A site that mixes charged side chains with exposed backbone and small nonpolar patches poses a chemical problem: a binder must compensate for the water it strips from polar groups while fitting closely against the carbon around them. Here that site lies on the strands and loops of a DWNN domain-containing protein from Bilateria, and the binder is a nanobody.

Target sequence: MSCVHYKFSSKLNYDTVTFDGLHISLCDLKRQIMAREKLKAADCDLQITNAQTKEEYTDDNALIPKNSSVIVRRIPIGGVKATSKTYVIVQFCISC

Starting nanobody: EVQLVESGGGLVQAGGSLRLSCVASGITLGDGEHAWYRQPPGNERDWVATIEGGTTEYADSVKGRFTVSRDNAKNTLYLQMNSLEPEDTATYYCWDEEHAIWGQGTLVTVSS

Computed backbone of the complex, before any changes:
Amino acid sequence: MSCVHYKFSSKLNYDTVTFDGLHISLCDLKRQIMAREKLKAADCDLQITNAQTKEEYTDDNALIPKNSSVIVRRIPIGGVKATSKTYVIVQFCISC
Amino acid sequence: EVQLVESGGGLVQAGGSLRLSCVASGITLGDGEHAWYRQPPGNERDWVATIEGGTTEYADSVKGRFTVSRDNAKNTLYLQMNSLEPEDTATYYCWDEEHAIWGQGTLVTVSS
């Protein structure tokens, strides 16, 4: 059993997503977070940032290692917050 | 129930100014994360500005021209837009991150 720790920017405490294996894809991580938080893909997308490096995960196929900690922000569908490094259209996970 | 209502849009000549308002009801804005987005006709929604606590961030295209602010006594988010350009023409939306809601938007049209 492996896990990733996530925290919404508005909250103080981390929650946990569990999975099998050494990594979870960004697409699967977003899906699990939305299901746990009862968020609908029609209402928002998620911006996922590594809590240590502060870099945004933008590739739906990116592999996030177990025991990672991430910061989560809800963003409007089709909206993109400018970040420091990579800038992509954020519709990939919803269309999965 | 939670609701955001944008206002202040309209037709303005290039070089002009507008101030948009976003009034929240059913929640208190406080020091949470709030943002302005805009959607040009026929295009994807673009991020404009964010305020969280006392920290503000802006898209490169609007830095130095737009200012986001919040008046907690009036439970209202503002966007001051100066030196408007035709490229700023869009429907502007405010966004509440905690509740994942946005309003109906307010149309800004900048004529050349």
């Amino acid at each position: 059993m492996s896990c990733v720790h996530y925290k919404f920017s508005s909250k103080l405490n981390y929650d946990t997503v569990t999975f099998d294996g050494l990594h979870i894809s960004l697409c699967d991580l977003k899906r699990q977070i939305m299901a746990r938080e009862k968020l609908k893909a029609a209402d928002c997308d998620l911006q996922i940032t590594n809590a240590q490096t502060k870099e945004e995960y933008t590739d739906d196929n990116a592999l996030i290692p177990k025991n990672s900690s991430v910061i989560v922000r809800r963003i409007p569908i089709g909206g993109v917050k400018a970040t420091s490094k990579t800038y992509v259209i954020v519709q990939f996970c919803i269309s999965c | 129930e939670v609701q955001l209502v944008e206002s202040g849009g309209g037709l303005v000549q290039a070089g002009g100014s507008l101030r948009l308002s976003c009034v929240a009801s059913g929640i208190t804005l406080g020091d949470g994360e709030h943002a302005w987005y805009r959607q040009p006709p026929g295009n994807e929604r673009d991020w404009v500005a964010t305020i969280e606590g006392g920290t503000t961030e802006y898209a490169d295209s609007v830095k130095g021209r737009f200012t986001v602010s919040r008046d907690n006594a009036k439970n209202t988010l503002y966007l001051q837009m100066n030196s408007l350009e035709p490229e700023d023409t869009a429907t502007y939306y405010c966004w509440d991150e905690e509740h994942a809601i946005w309003g109906q938007g307010t149309l800004v049209t900048v004529s050349s």

All structures and binding effects are computed, and none has been tested experimentally. Residues are numbered sequentially along each chain, not by an antibody scheme. Each mutant is made from and compared with the template, the best design so far.

## Mutant 1

Problem: What follows from E57D in CDR2 together with W95M in CDR3?

Solution: The pair is predicted to impair binding severely. In the template, E57 forms a salt bridge with target K81, while W95 lies against target C44, R74, I75 and P76 and hydrogen-bonds to the R74 backbone. The mutant cannot be placed reliably, and either the shorter acid or the missing ring could be responsible.

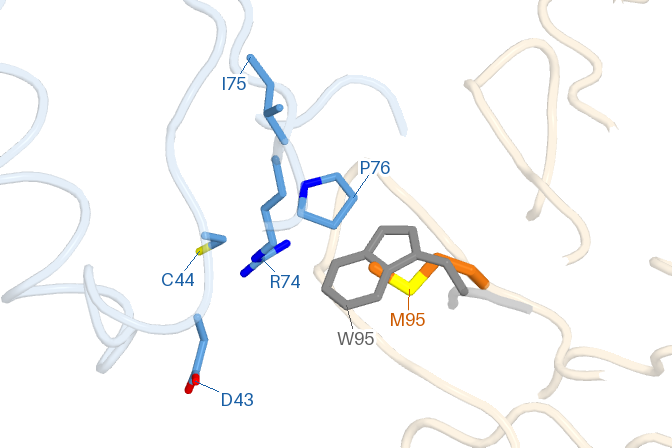
W95M beside target C44 and R74 to P76, with the old side chain gray, the new one orange and target residues blue. Only one of the repeated predictions is pictured each time, with dashes for its possible hydrogen bonds; only those that persist from model to model count as bonds in the text.

## Mutant 2

Problem: How does the nanobody fare with E33L in CDR1 and E97D in CDR3?

Solution: These edits are predicted to be very harmful. E33 hydrogen-bonds to target S9 and pairs with target R73, and E97 holds target R74 through packing, a salt bridge and backbone hydrogen bonds. With both changed, no dependable binding mode emerges, and their effects cannot be separated.

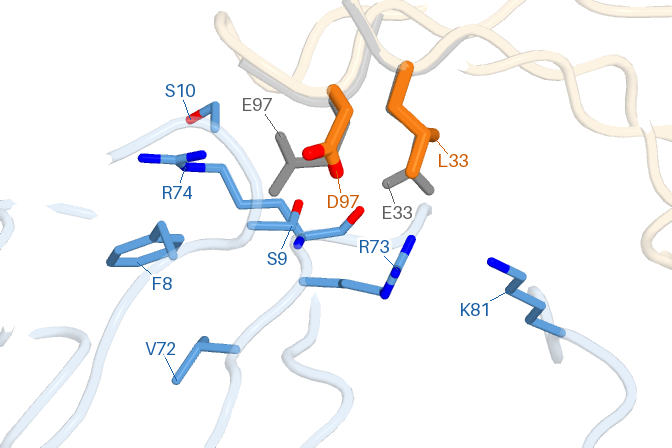
E33L and E97D, overlaid on the template's pose, near target S9, R73 and R74.

## Mutant 3

Problem: What is the effect of E52Q in CDR2 plus A100L in CDR3?

Solution: The combination is predicted to be neutral, so the template stays. Position 52 trades its salt bridge with target R73 for packing and a backbone hydrogen bond at target S9, which may compensate. L100 touches target C44 and R74, as alanine does.

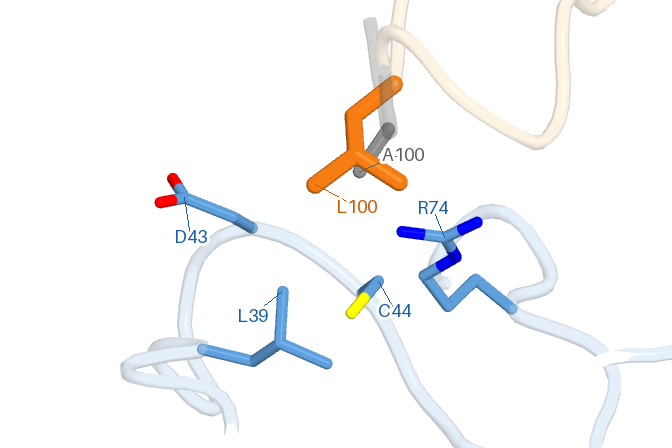
A100L near target L39, D43, C44 and R74.

## Mutant 4

Problem: What happens when E33R in CDR1 and E98Q in CDR3 replace two acids?

Solution: Binding is predicted to be greatly impaired, and the model finds no convincing complex. E98 only grazes target S10 and R74, whereas E33 pairs with target R73. Repulsion between arginines is a plausible cause, though neither edit is isolated.

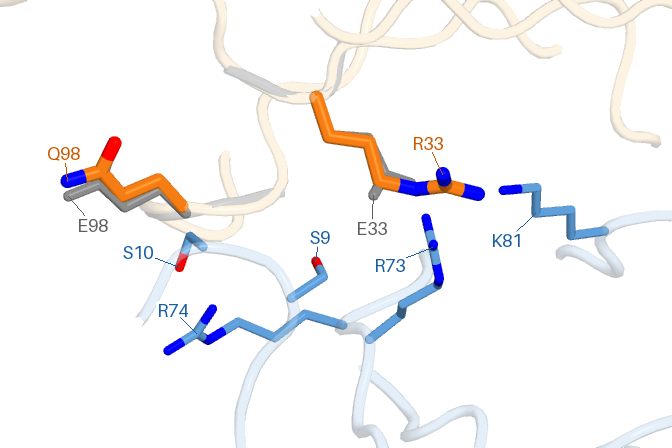
E33R and E98Q, overlaid on the template's pose, near target S9, S10, R73 and R74.

## Mutant 5

Problem: How do two nonpolar edits, E33L and A100V, work together?

Solution: They are predicted to improve binding greatly, and this mutant becomes the template. L33 gives up glutamate's polar contacts and rests against target R73, while V100 contacts target D43 and C44 instead of C44 and R74. Binder E52 also gains hydrogen bonds to target S9 and the S10 backbone. Leucine may suit the carbon stretch of the arginine, but the credit belongs to the pair.

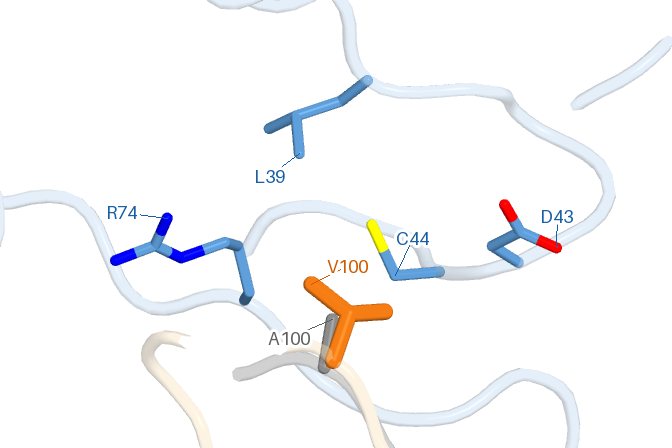
A100V near target L39, D43, C44 and R74.

## Mutant 6

Problem: Does removing a CDR1 charge with D31N matter?

Solution: The edit is predicted to be harmless but brings no gain, and it is not kept. Neither residue makes a lasting contact with the target, which probably explains the indifference.

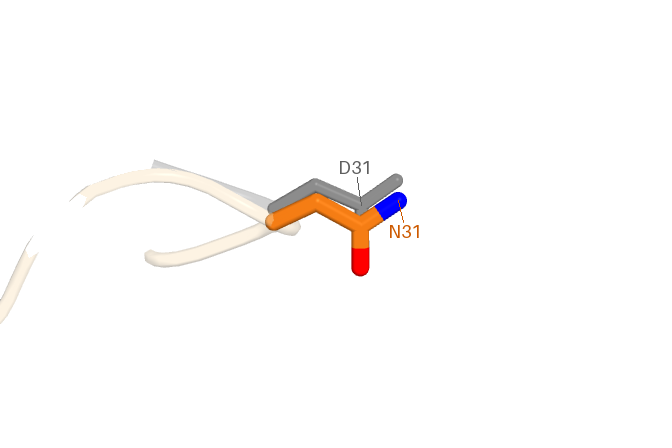
D31N, with no target residue close enough to draw.

## Mutant 7

Problem: What does W95F, one aromatic residue for another, do in CDR3?

Solution: It is predicted to be strongly deleterious. Phenylalanine still lies against target R74, I75 and P76, but it has no ring NH, and the hydrogen bond to the R74 backbone disappears. Binder E52 also loses its bond to target S10, and V100 shifts from target D43 to R74. Tryptophan's donor, its size or both appear important.

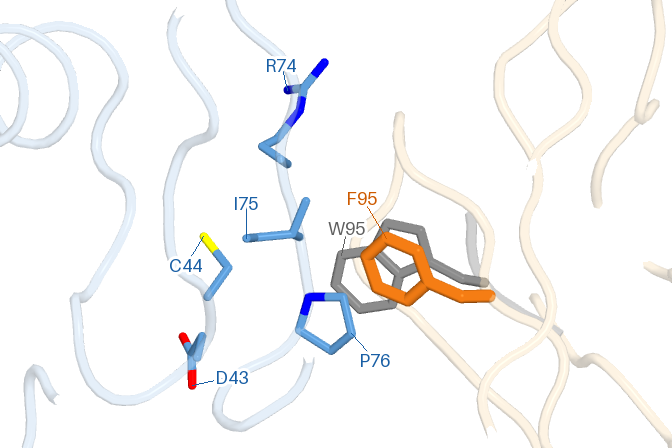
W95F beside target C44, R74, I75 and P76.

## Mutant 8

Problem: What comes of combining E57T in CDR2 with E97R in CDR3?

Solution: This pair is predicted to be very harmful, leaving no trustworthy pose. In the current template, E57 pairs with target R73 and E97 with target R74. The edits remove both acids and introduce a positive charge that the arginines probably repel.

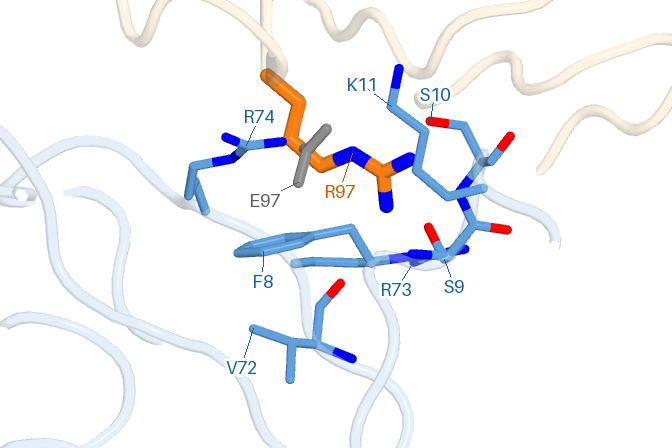
E97R, overlaid on the template's pose, near target S10, K11, R73 and R74.

## Mutant 9

Problem: How does CDR1 respond to L33Y?

Solution: Tyrosine is predicted to impair binding. It leans on target R73 just as leucine does, so the contacts do not explain the loss. The larger ring may fit less comfortably.

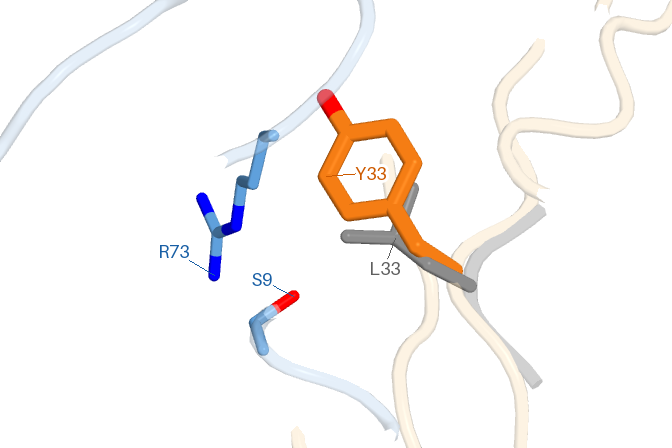
L33Y beside target S9 and R73.

## Mutant 10

Problem: What results from G32L in CDR1 with E97Q in CDR3?

Solution: The edits are predicted to impair binding sharply, and the nanobody's placement becomes uncertain. G32 has no stable target contact, though leucine could alter its loop. Glutamine keeps the length of E97 but lacks the charge for a salt bridge with target R74. Either change could contribute.

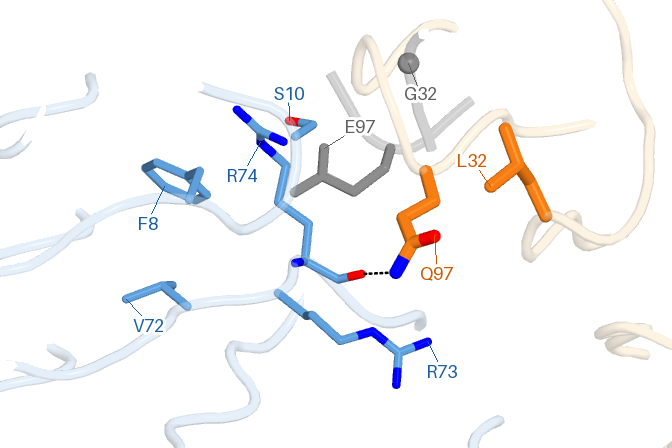
G32L and E97Q with target F8, S10, R73 and R74.

## Mutant 11

Problem: What do two conservative CDR3 edits, E97D and V100I, bring?

Solution: Together they are predicted to be highly deleterious, with no reliable complex to inspect. Aspartate keeps the charge but may be too short to engage target R74 as E97 does. Isoleucine also adds bulk where V100 meets target D43 and C44, so the cause is unresolved.

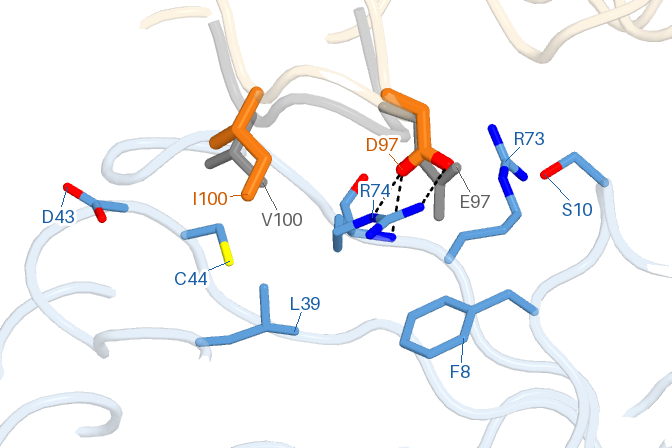
E97D and V100I near target D43, C44, R73 and R74.

## Mutant 12

Problem: What does E97S do by itself?

Solution: This single edit is predicted to be very harmful, and no credible pose remains. Serine retains the backbone groups of E97 but cannot reproduce its salt bridge or extended packing with target R74. The glutamate side chain itself therefore seems necessary, consistent with the earlier mutants carrying aspartate, arginine or glutamine here.

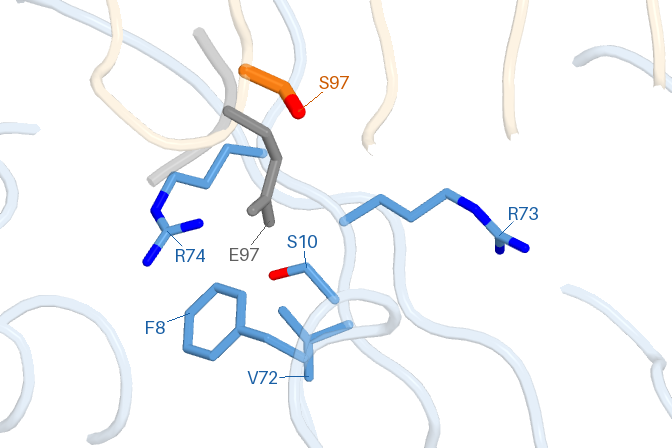
E97S near target F8, S10 and V72 to R74.

## Mutant 13

Problem: How does H34N in CDR1 affect the design?

Solution: It is predicted to be beneficial and joins the template. Neither histidine nor asparagine touches the target consistently, but binder framework residue Q39 gains a hydrogen bond to the backbone of target G79. The effect may be indirect, through a change in how the nanobody sits.

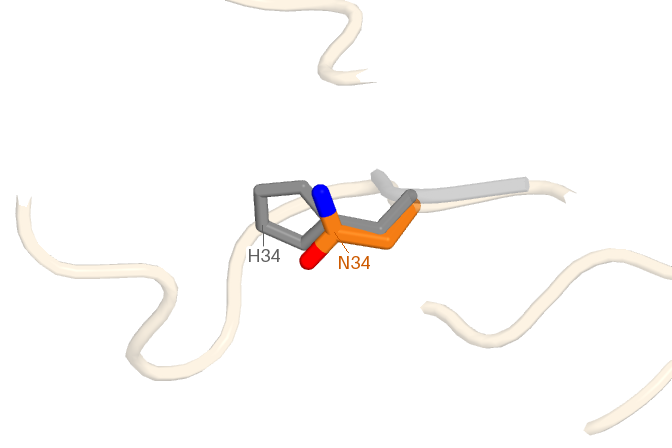
H34N, with no target residue within drawing range.

## Mutant 14

Problem: What happens with E57Y in CDR2 alongside W95F in CDR3?

Solution: Binding is predicted to be severely impaired, and the complex cannot be modeled with confidence. The edits remove the acid that pairs with target R73 and the ring NH available to the target R74 backbone. W95F alone is already costly in mutant 7, so tyrosine's share is unknown.

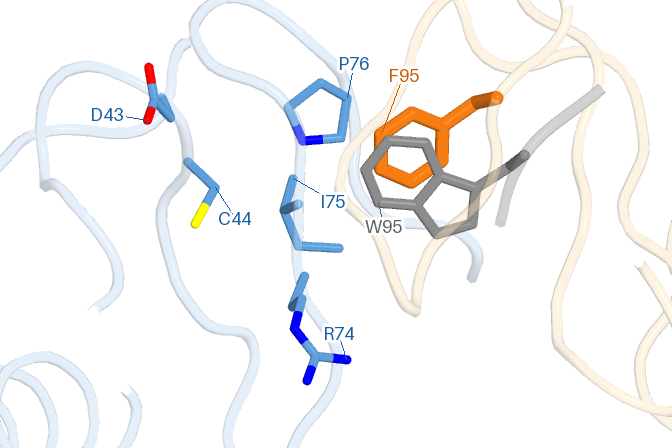
W95F among target D43, C44 and R74 to P76.

## Mutant 15

Problem: What is the result of two CDR2 edits, E52L and E57N?

Solution: They are predicted to be deleterious. Both salt bridges to target R73 vanish: L52 merely touches target S9, without glutamate's hydrogen bonds, and N57 has no persistent partner. Binder Q39 also loses its bond to target G79. The thinner polar network probably accounts for the decline.

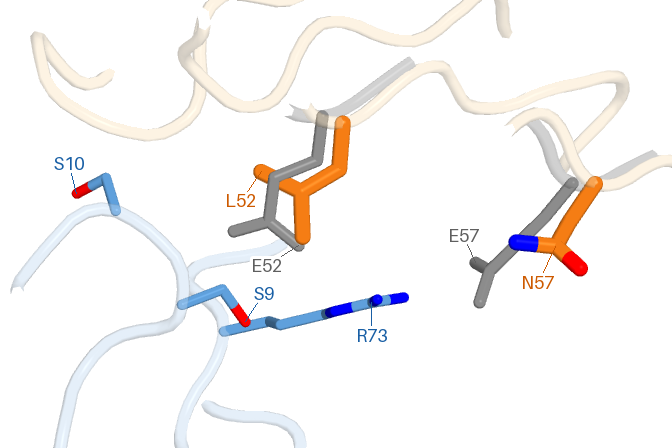
E52L and E57N near target S9, S10 and R73.

## Mutant 16

Problem: Does L33I, a swap between isomers, make a difference?

Solution: Isoleucine is predicted to be harmful. It still contacts target R73, but binder E52 no longer rests against target S10, and Q39 loses its bond to target G79. The altered shape may nudge the interface.

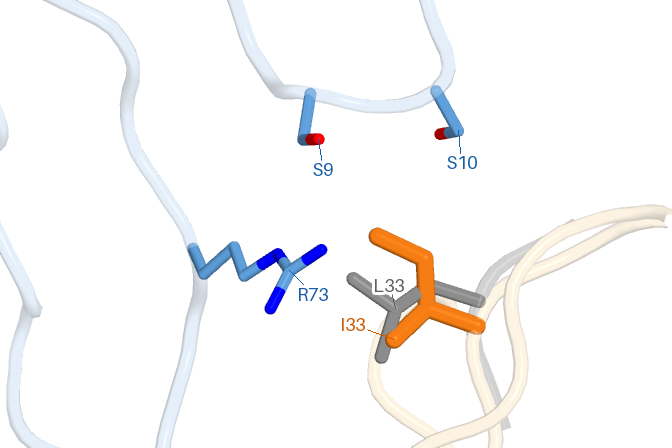
L33I near target S9, S10 and R73.

## Mutant 17

Problem: What about the smaller side chain of L33V?

Solution: Valine is predicted to be neutral, and the template keeps leucine. Contact with target R73 persists, while the bond from binder Q39 to target G79 is lost. Valine shares that loss and its beta branching with isoleucine, so neither feature alone explains mutant 16.

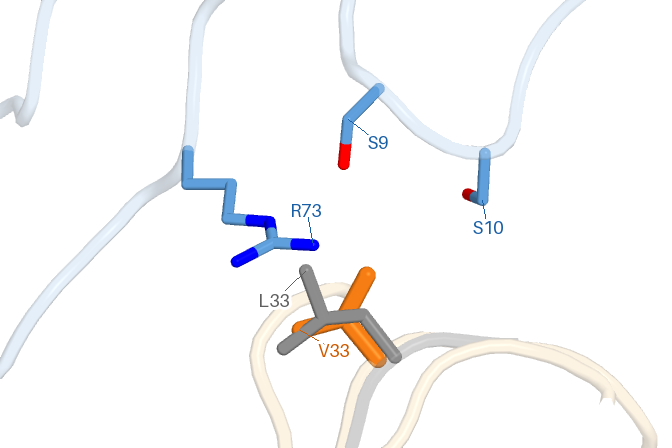
L33V near target S9, S10 and R73.

## Mutant 18

Problem: How do G54D in CDR2 and V100N in CDR3 fare?

Solution: The pair is predicted to impair binding heavily, with no well-defined pose. Asparagine puts a polar amide where V100 fits against target D43 and C44, which may be costly to bury. G54 makes no regular target contact, but replacing it could strain its loop.

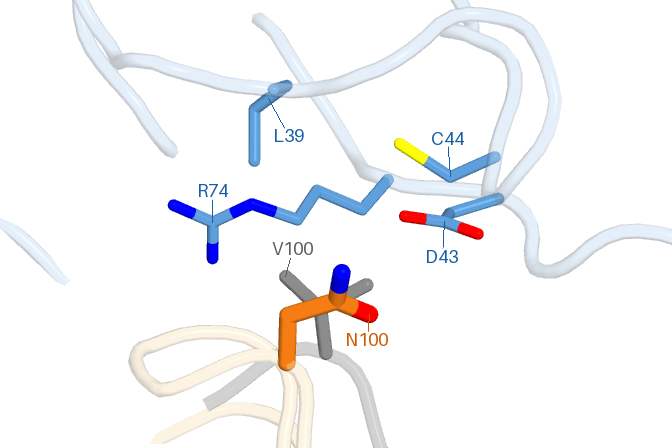
V100N near target L39, D43, C44 and R74.

## Mutant 19

Problem: What does E52Q do alone in this template?

Solution: It is predicted to be deleterious. Glutamine still hydrogen-bonds to target S9 but loses the contacts with target S10 and the salt bridge to target R73. Binder E98 also parts from target K11. The neutral result of mutant 3 involves a different template and a second edit, so it need not transfer.

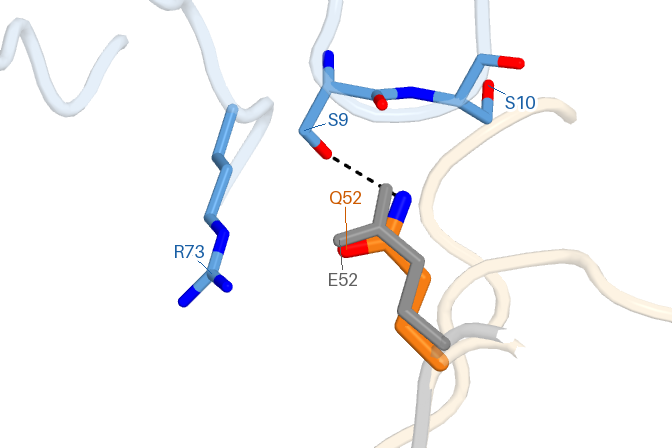
E52Q near target S9, S10 and R73.

## The final design

The best design overall is mutant 13, which carries E33L, H34N and A100V. Together these edits are predicted to improve binding greatly over the start, and the modeled interface is moderately confident.

Final sequence: EVQLVESGGGLVQAGGSLRLSCVASGITLGDGLNAWYRQPPGNERDWVATIEGGTTEYADSVKGRFTVSRDNAKNTLYLQMNSLEPEDTATYYCWDEEHVIWGQGTLVTVSS

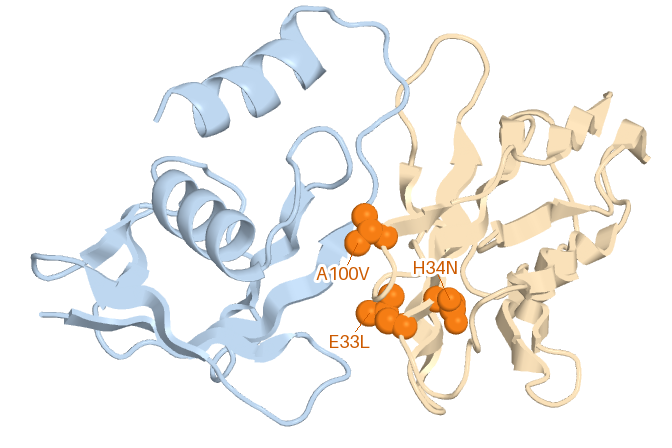
The final complex, with the target pale blue, the binder pale orange and the side chains changed by E33L, H34N and A100V as orange spheres.

## What this target wants

The predictions favor a binder organized around target R73 and R74. In CDR3, they favor glutamate at 97, for its charge and reach toward target R74, and tryptophan at 95, which combines broad packing with a hydrogen bond to the target backbone. In CDR2, glutamate at 52 links target R73 to S9 and S10. Binder E57 also pairs with R73, although no edit isolates its value. Framework residues Y37, Q39, E44 and R45 extend the interface along the target loop from P76 to V80.

Beside these anchors, the models prefer modest nonpolar side chains: leucine or valine at binder position 33, and valine at 100, which is only ever changed alongside another edit. Asparagine at 34 is predicted to be helpful without direct contact. The predictions argue against replacing binder W95 or E97, neutralizing E52, or placing tyrosine or isoleucine at 33.